Side-chain replacements in a nanobody against elongation factor 1-beta

The nanobody covered a surface of elongation factor 1-beta, from the TACK group of archaea, where an acidic helix lies beside strands bearing both hydrophobic and charged side chains. All structures and changes in binding described here were computed, and none has been checked by experiment.

Target sequence: MGKIGMVFRAILDGERKAIDIVKELKEKLGGLEVEVADYREEPIGFGVSQLMIFLVGPDNEDVSDRVEQILGETKGISSFELDRISRI

Starting nanobody sequence: QVQLVESGGGVVQPGRSLRLSCAASGFTLEWHDMGWYRQAPGKQRELVASIRKISGKTNYADSVKGRFTISRDNSKNTMYLQMNSLKPEDTAVYYCAKKVRRSKTGLDYYWGQGTQVTVSS

Modelled complex:
Amino acid sequence: MGKIGMVFRAILDGERKAIDIVKELKEKLGGLEVEVADYREEPIGFGVSQLMIFLVGPDNEDVSDRVEQILGETKGISSFELDRISRI
Amino acid sequence: QVQLVESGGGVVQPGRSLRLSCAASGFTLEWHDMGWYRQAPGKQRELVASIRKISGKTNYADSVKGRFTISRDNSKNTMYLQMNSLKPEDTAVYYCAKKVRRSKTGLDYYWGQGTQVTVSS
Repeated sequence: MGKIGMVFRAILDGERKAIDIVKELKEKLGGLEVEVADYREEPIGFGVSQLMIFLVGPDNEDVSDRVEQILGETKGISSFELDRISRI
Repeated sequence: QVQLVESGGGVVQPGRSLRLSCAASGFTLEWHDMGWYRQAPGKQRELVASIRKISGKTNYADSVKGRFTISRDNSKNTMYLQMNSLKPEDTAVYYCAKKVRRSKTGLDYYWGQGTQVTVSS
């Protein structure tokens, strides 16, 4: 019944607003019992932004795999990387 | 500052055992798919054994199944490869690997520097 916190760092391609991306993520991840607990957008130059996404969800490798799959399929995200993970 | 440092390689006689260690830093090993690969001279690098993130489910190459055991100690952030009944064909440089997902279609690996295992007759 454990929970894990995951922080992803996503590079946005500038085609979509971060708020719209986060709205889509909240909808898709809700079906996995994964909550978007926080997010922060930072410009990093040349029309490109970084989006830090803080997720909380089940301590389950299949859920973790599906989260990464959803991130990879999300229009507006050009790349992503798991920055931090911890058991909470 | 992801680092993977392999150790425990050496020269041994056939039938003997070795235990390889992979000390990980800069990330929590438990949360990532990890593996041991090996590369013999003139051959391609091949998977030896893998361990799944979180559950710790293991998988082995047919050539080592029953002889090698992959494990991890999450409190030490270290992965191991117990190699029993070593054969000359096990001679190779052994690499610790961390699986990295970069995008929908891209998988990559972070590699250690490797440790030499030589099984001499």

Residues were numbered sequentially along each chain, without an antibody numbering scheme. In the starting model, the nanobody's CDR1 loop met target strand residues I4, I85 and R87. CDR2 faced E61, S64 and D65 on the target helix, and CDR3 reached target E68 and F80.

1. The first candidate changed K to G at position 53 in CDR2. The lysine had rested against target E61, hydrogen-bonded to S64 and formed a salt bridge with D65. The replacement was predicted to diminish binding greatly. No reliable pose emerged, plausibly because glycine offered the acidic helix neither charge nor packing.

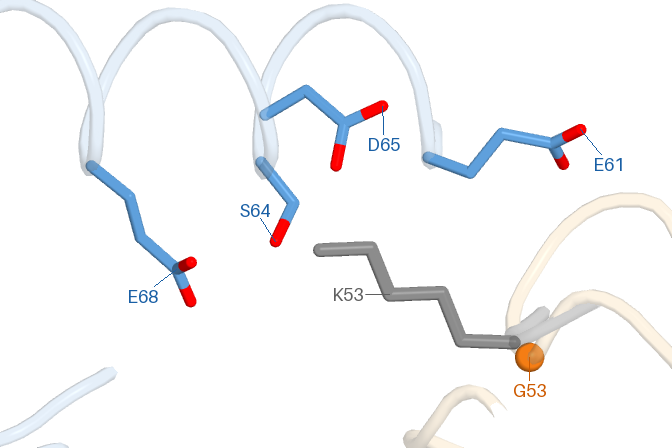
K to G at position 53, overlaid on the earlier pose, with the old side chain gray, the new residue orange and target E61, S64, D65 and E68 blue. Throughout, dashed lines are the polar contacts of just the one model drawn; the discussion ignores those that don't recur across predictions.

2. Replacing K with R at position 53 altered the same lysine beside target E61, S64 and D65. This was predicted to diminish binding, though less severely than glycine. The complex could not be modeled with confidence. Positive charge may have helped, with arginine's broader tip fitting less well.

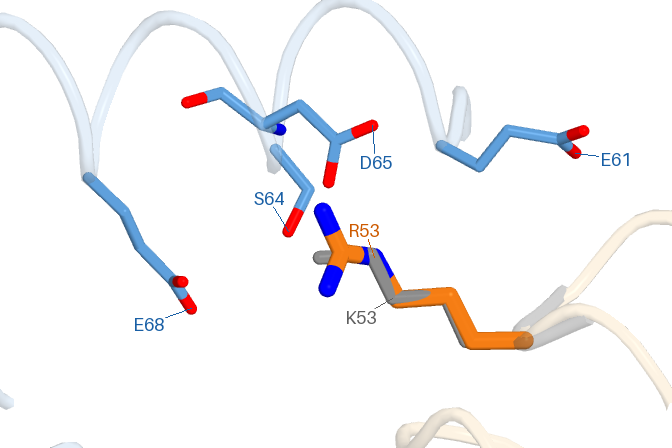
K to R at position 53, overlaid on the earlier pose near target E61, S64, D65 and E68.

3. A change of I to D at position 54 replaced a CDR2 side chain that had packed against target E61. Predicted binding diminished sharply. The pose was uncertain, but repulsion between aspartate and the nearby target acids was a likely cause.

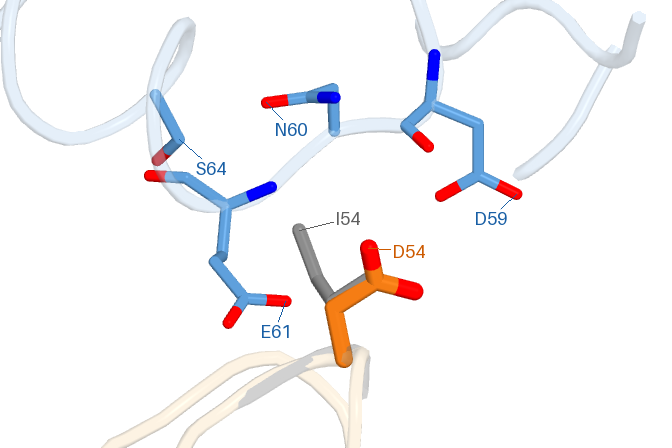
I to D at position 54, overlaid on the earlier pose near target D59, N60, E61 and S64.

4. The isoleucine against target E61 was next changed from I to Q at position 54. This was predicted to boost binding greatly, and the candidate became the best design so far. Glutamine kept the packing and hydrogen-bonded to target D59 and S64, suggesting that a neutral amide suited this polar patch. Binder R52 gained contact with target E61 and a salt bridge to D62, while binder K53 lost its bond to S64.

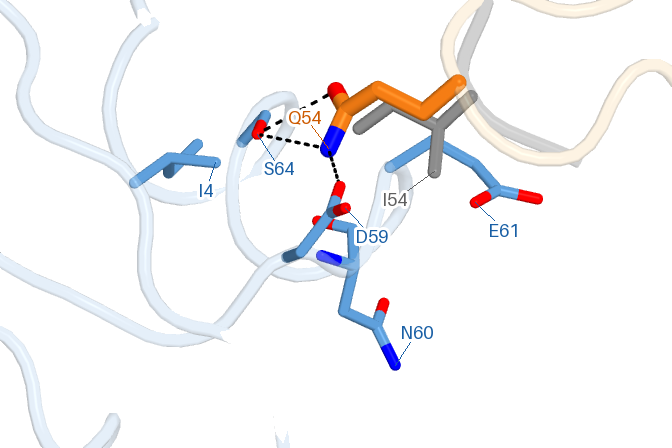
I to Q at position 54, with target D59, N60, E61 and S64.

5. With Q54 carried forward, binder K53 lay against target E61 and formed salt bridges with D65 and E68. Changing K to E at position 53 was predicted to diminish binding severely. No dependable pose was found, as might be expected from placing a negative charge among acids.

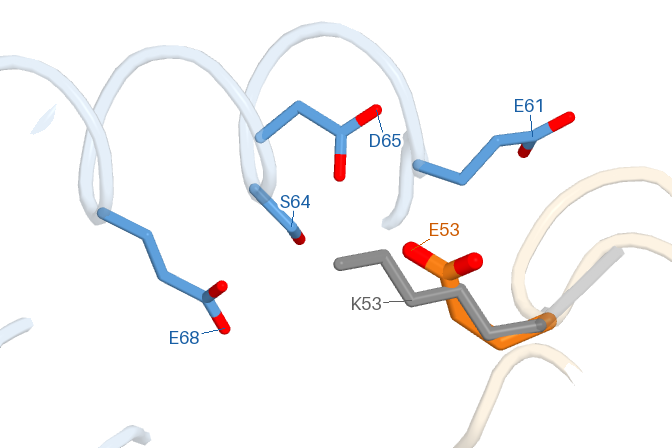
K to E at position 53, overlaid on the earlier pose near target E61, S64, D65 and E68.

6. In CDR3, K to N at position 104 replaced a lysine that had leaned on target G72. Predicted binding was essentially unchanged, and the lysine was retained. Asparagine still touched G72 and hydrogen-bonded to its backbone, and binder R102 gained a salt bridge with target E81. These added contacts brought no evident advantage.

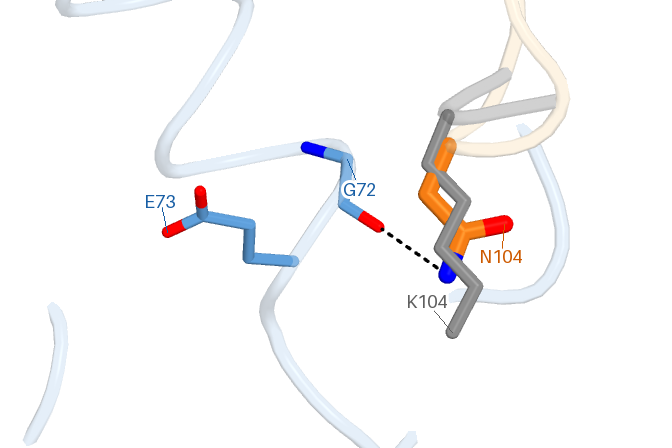
K to N at position 104, with target G72 and E73.

7. Another candidate carried K to N at position 53, where lysine had touched target E61 and paired with D65 and E68. A large loss of binding was predicted. The nanobody's placement was unresolved; asparagine probably lacked both the reach and the charge to hold those acids.

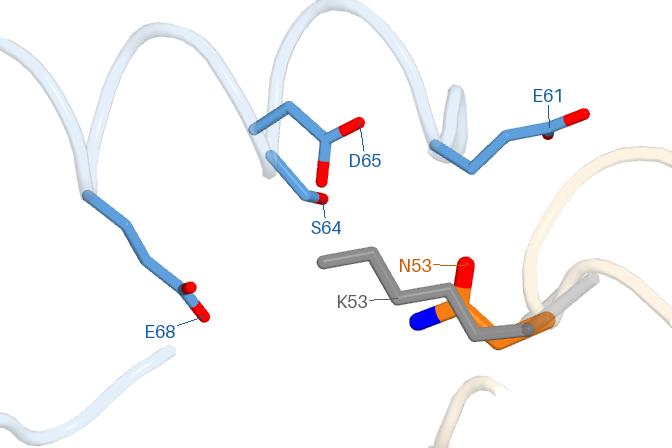
K to N at position 53, overlaid on the earlier pose near target E61, S64, D65 and E68.

8. The lysine contacting target E61, D65 and E68 was also changed from K to H at position 53. The replacement was predicted to diminish binding markedly. Histidine lay against E61 and hydrogen-bonded to D65, but its mostly neutral ring apparently could not make up for the salt bridges. Packing was also lost between binder W31 and target I4, and between binder R101 and target F80.

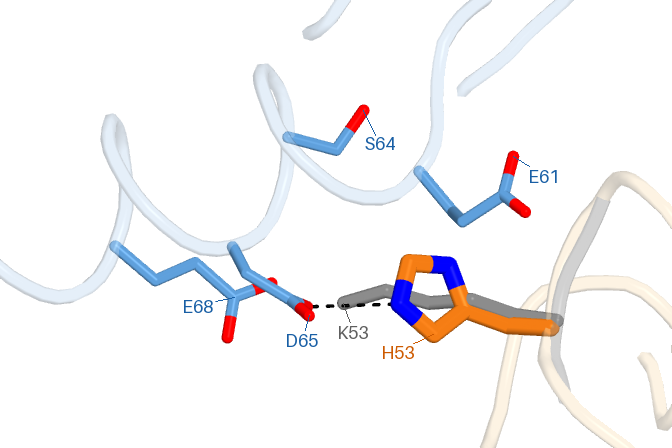
K to H at position 53, with target E61, S64, D65 and E68.

9. A change of R to K at position 52 replaced the CDR2 arginine that had touched target E61 and formed salt bridges with D62 and D65. It was predicted to boost binding, so K52 joined Q54 in the best design so far. Lysine kept only the bridge to D65, while binder R102 gained one with target E81. The slimmer cation may have fitted better, although the contacts alone did not explain the gain.

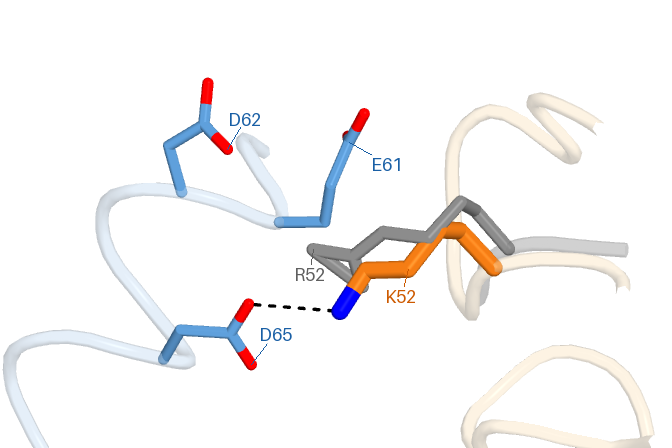
R to K at position 52, with target E61, D62 and D65.

10. In CDR1, H to F at position 32 replaced a histidine that had only grazed target L82. The model indicated a boost in binding, and F32 was carried forward with K52 and Q54. Phenylalanine settled against L82, its nonpolar ring presumably a better partner for this strand leucine.

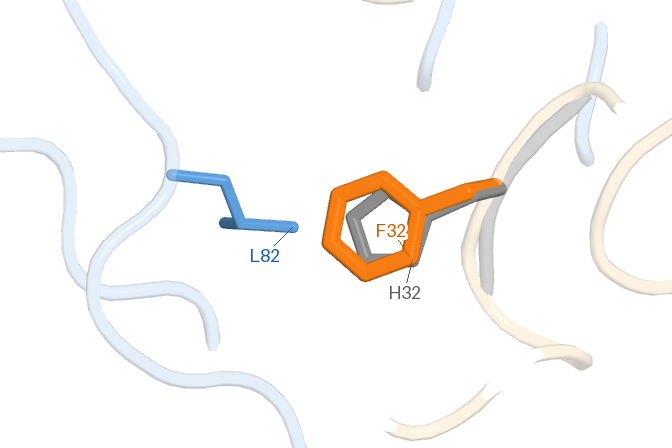
H to F at position 32, with target L82.

11. In the best design so far, binder K52 touched target E61 and paired with D65. Changing K to H at position 52 diminished predicted binding substantially. Histidine made only glancing contact with target D62 and D65, probably because it was shorter than lysine or arginine and largely uncharged.

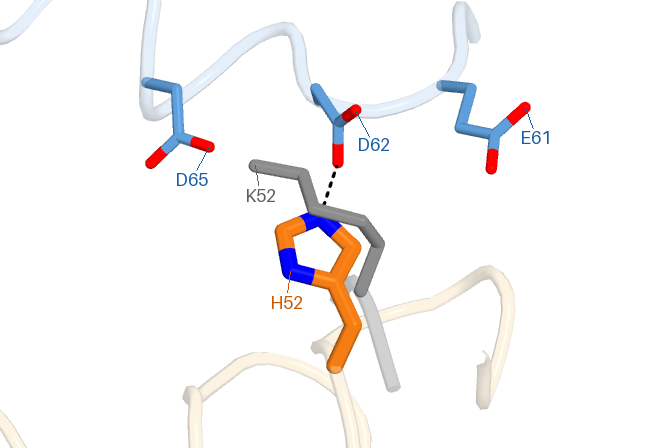
K to H at position 52, with target E61, D62 and D65.

12. The next candidate changed R to I at position 102 in CDR3. The arginine had shared a backbone-to-backbone hydrogen bond with target F80 and lain along E81, forming a salt bridge with it. The replacement was predicted to diminish binding greatly. Isoleucine merely brushed target S79 and F80. It could not pair with E81, and its branching may have disturbed the backbone bond.

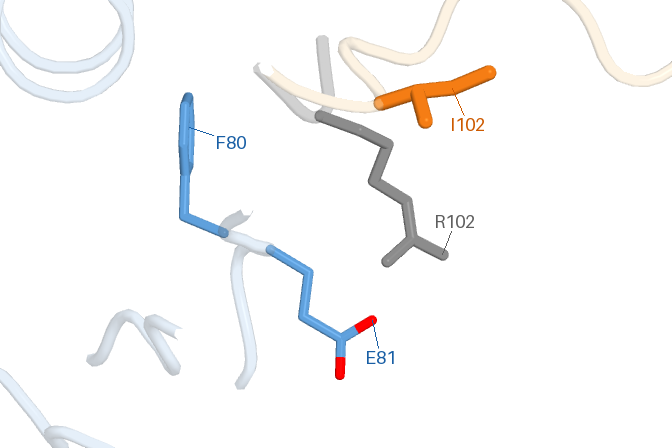
R to I at position 102, with target F80 and E81.

13. In CDR2, S to Y at position 55 replaced a serine hydrogen-bonded to target E61. Computed binding fell steeply. Tyrosine bonded to the backbone of target D59 and packed against N60 and E61, but binder Q54 lost its bond to target S64 and binder R101 its packing on target E68. The bulky ring may have shifted the nanobody.

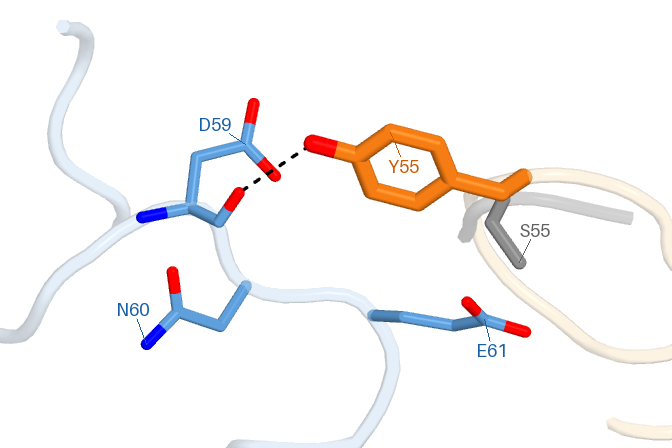
S to Y at position 55, with target D59, N60 and E61.

14. The arginine engaging target F80 and E81 was changed from R to Q at position 102. This was predicted to diminish binding strongly. Glutamine scarcely reached target S79 and F80, binder K53 lost its bridge to target E68, and binder R101 came off F80. Polarity without positive charge seemed insufficient here.

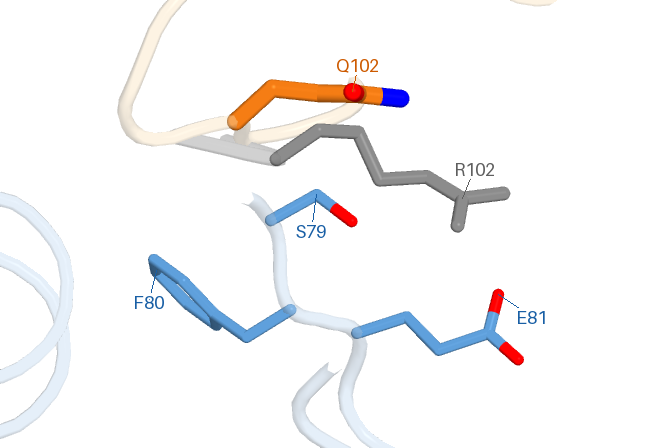
R to Q at position 102, with target S79, F80 and E81.

15. In CDR1, E to D at position 30 replaced the glutamate that had formed a salt bridge with target R87. The prediction was for greatly diminished binding, with no trustworthy pose. Since the charge was preserved, aspartate's shorter reach was a plausible cause.

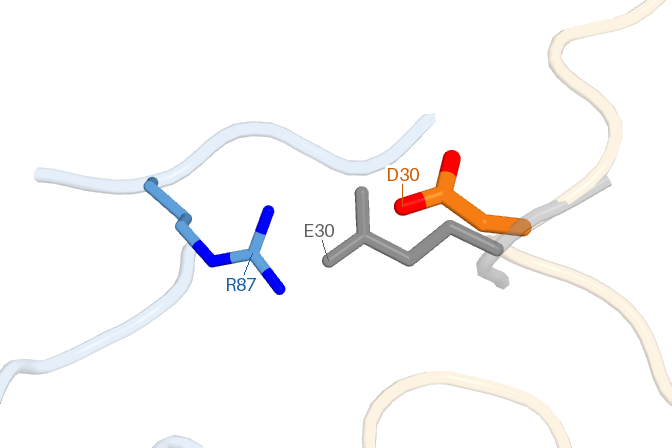
E to D at position 30, overlaid on the earlier pose near target R87.

16. A change of R to Y at position 102 replaced the arginine that had held the target's F80 backbone and E81 side chain. It was predicted to diminish binding heavily. Tyrosine rested on F80 without either original interaction. Binder W31 gained contact with target S86, and binder R101 with target L82, along with a bridge to E68. However, binder F32 left L82 and binder K53 lost its bridge to E68. The rearrangement apparently cost more than it returned.

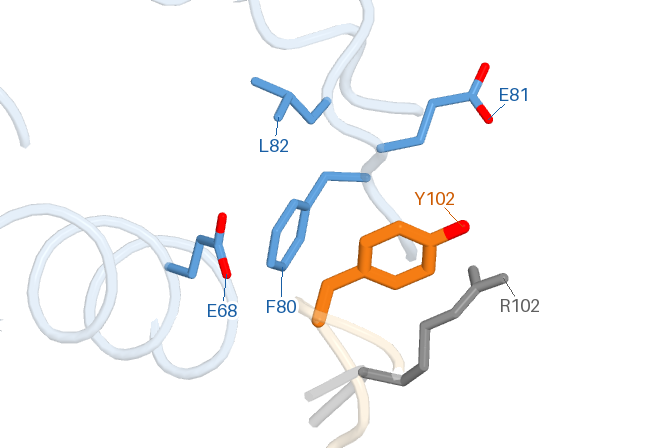
R to Y at position 102, with the old binder overlaid on the new pose near target E68, F80, E81 and L82.

17. Changing Q to N at position 54 replaced the glutamine that had hydrogen-bonded to target D59 and S64 and lain against E61. Predicted binding diminished greatly. No convincing pose was obtained, and the same amide on a shorter side chain may have been unable to reach these partners.

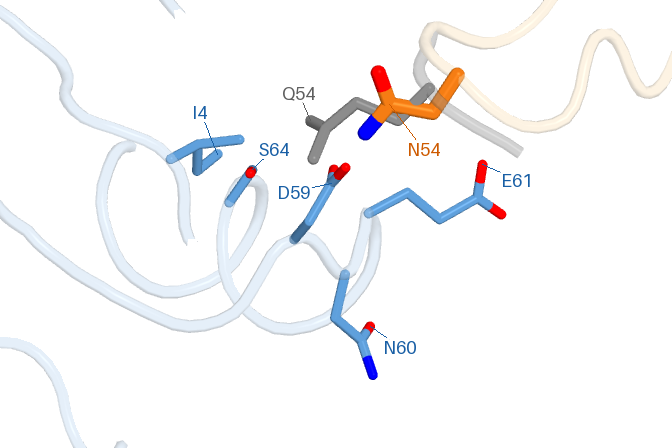
Q to N at position 54, with target D59, N60, E61 and S64.

The best design overall was candidate 10, which combined H to F at position 32, R to K at position 52 and I to Q at position 54. It was predicted to bind far better than the starting nanobody, and its interface was modeled with confidence.

Final nanobody sequence: QVQLVESGGGVVQPGRSLRLSCAASGFTLEWFDMGWYRQAPGKQRELVASIKKQSGKTNYADSVKGRFTISRDNSKNTMYLQMNSLKPEDTAVYYCAKKVRRSKTGLDYYWGQGTQVTVSS

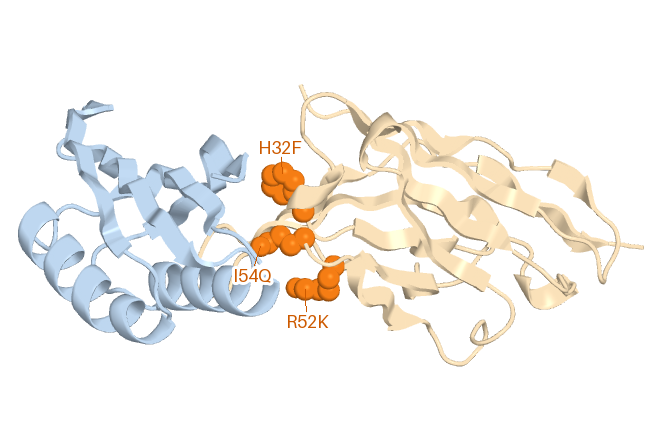
The final complex, with the target pale blue, the nanobody pale orange and its changed side chains F32, K52 and Q54 as orange spheres.

Against the target's acidic helix, the predictions favored lysines at binder positions 52 and 53, paired with target D65 and, for K53, also E68. Arginine did less well at both, and histidine much worse. Position 54 was best served by a neutral amide long enough to reach target D59 and S64, with a small serine at 55 bonding to E61.

Along the strands, the predictions favored glutamate at binder position 30 for target R87, phenylalanine at 32 for L82, and arginine at 102 for E81 and the F80 backbone. Binder W31 and R101 supplied further packing but were never varied, while position 104 accepted lysine or asparagine. The models argued against acids at 53 or 54, loss of positive charge at 52, 53 or 102, a bulky ring at 55, and shorter side chains at 30 or 54, even when the functional group stayed the same.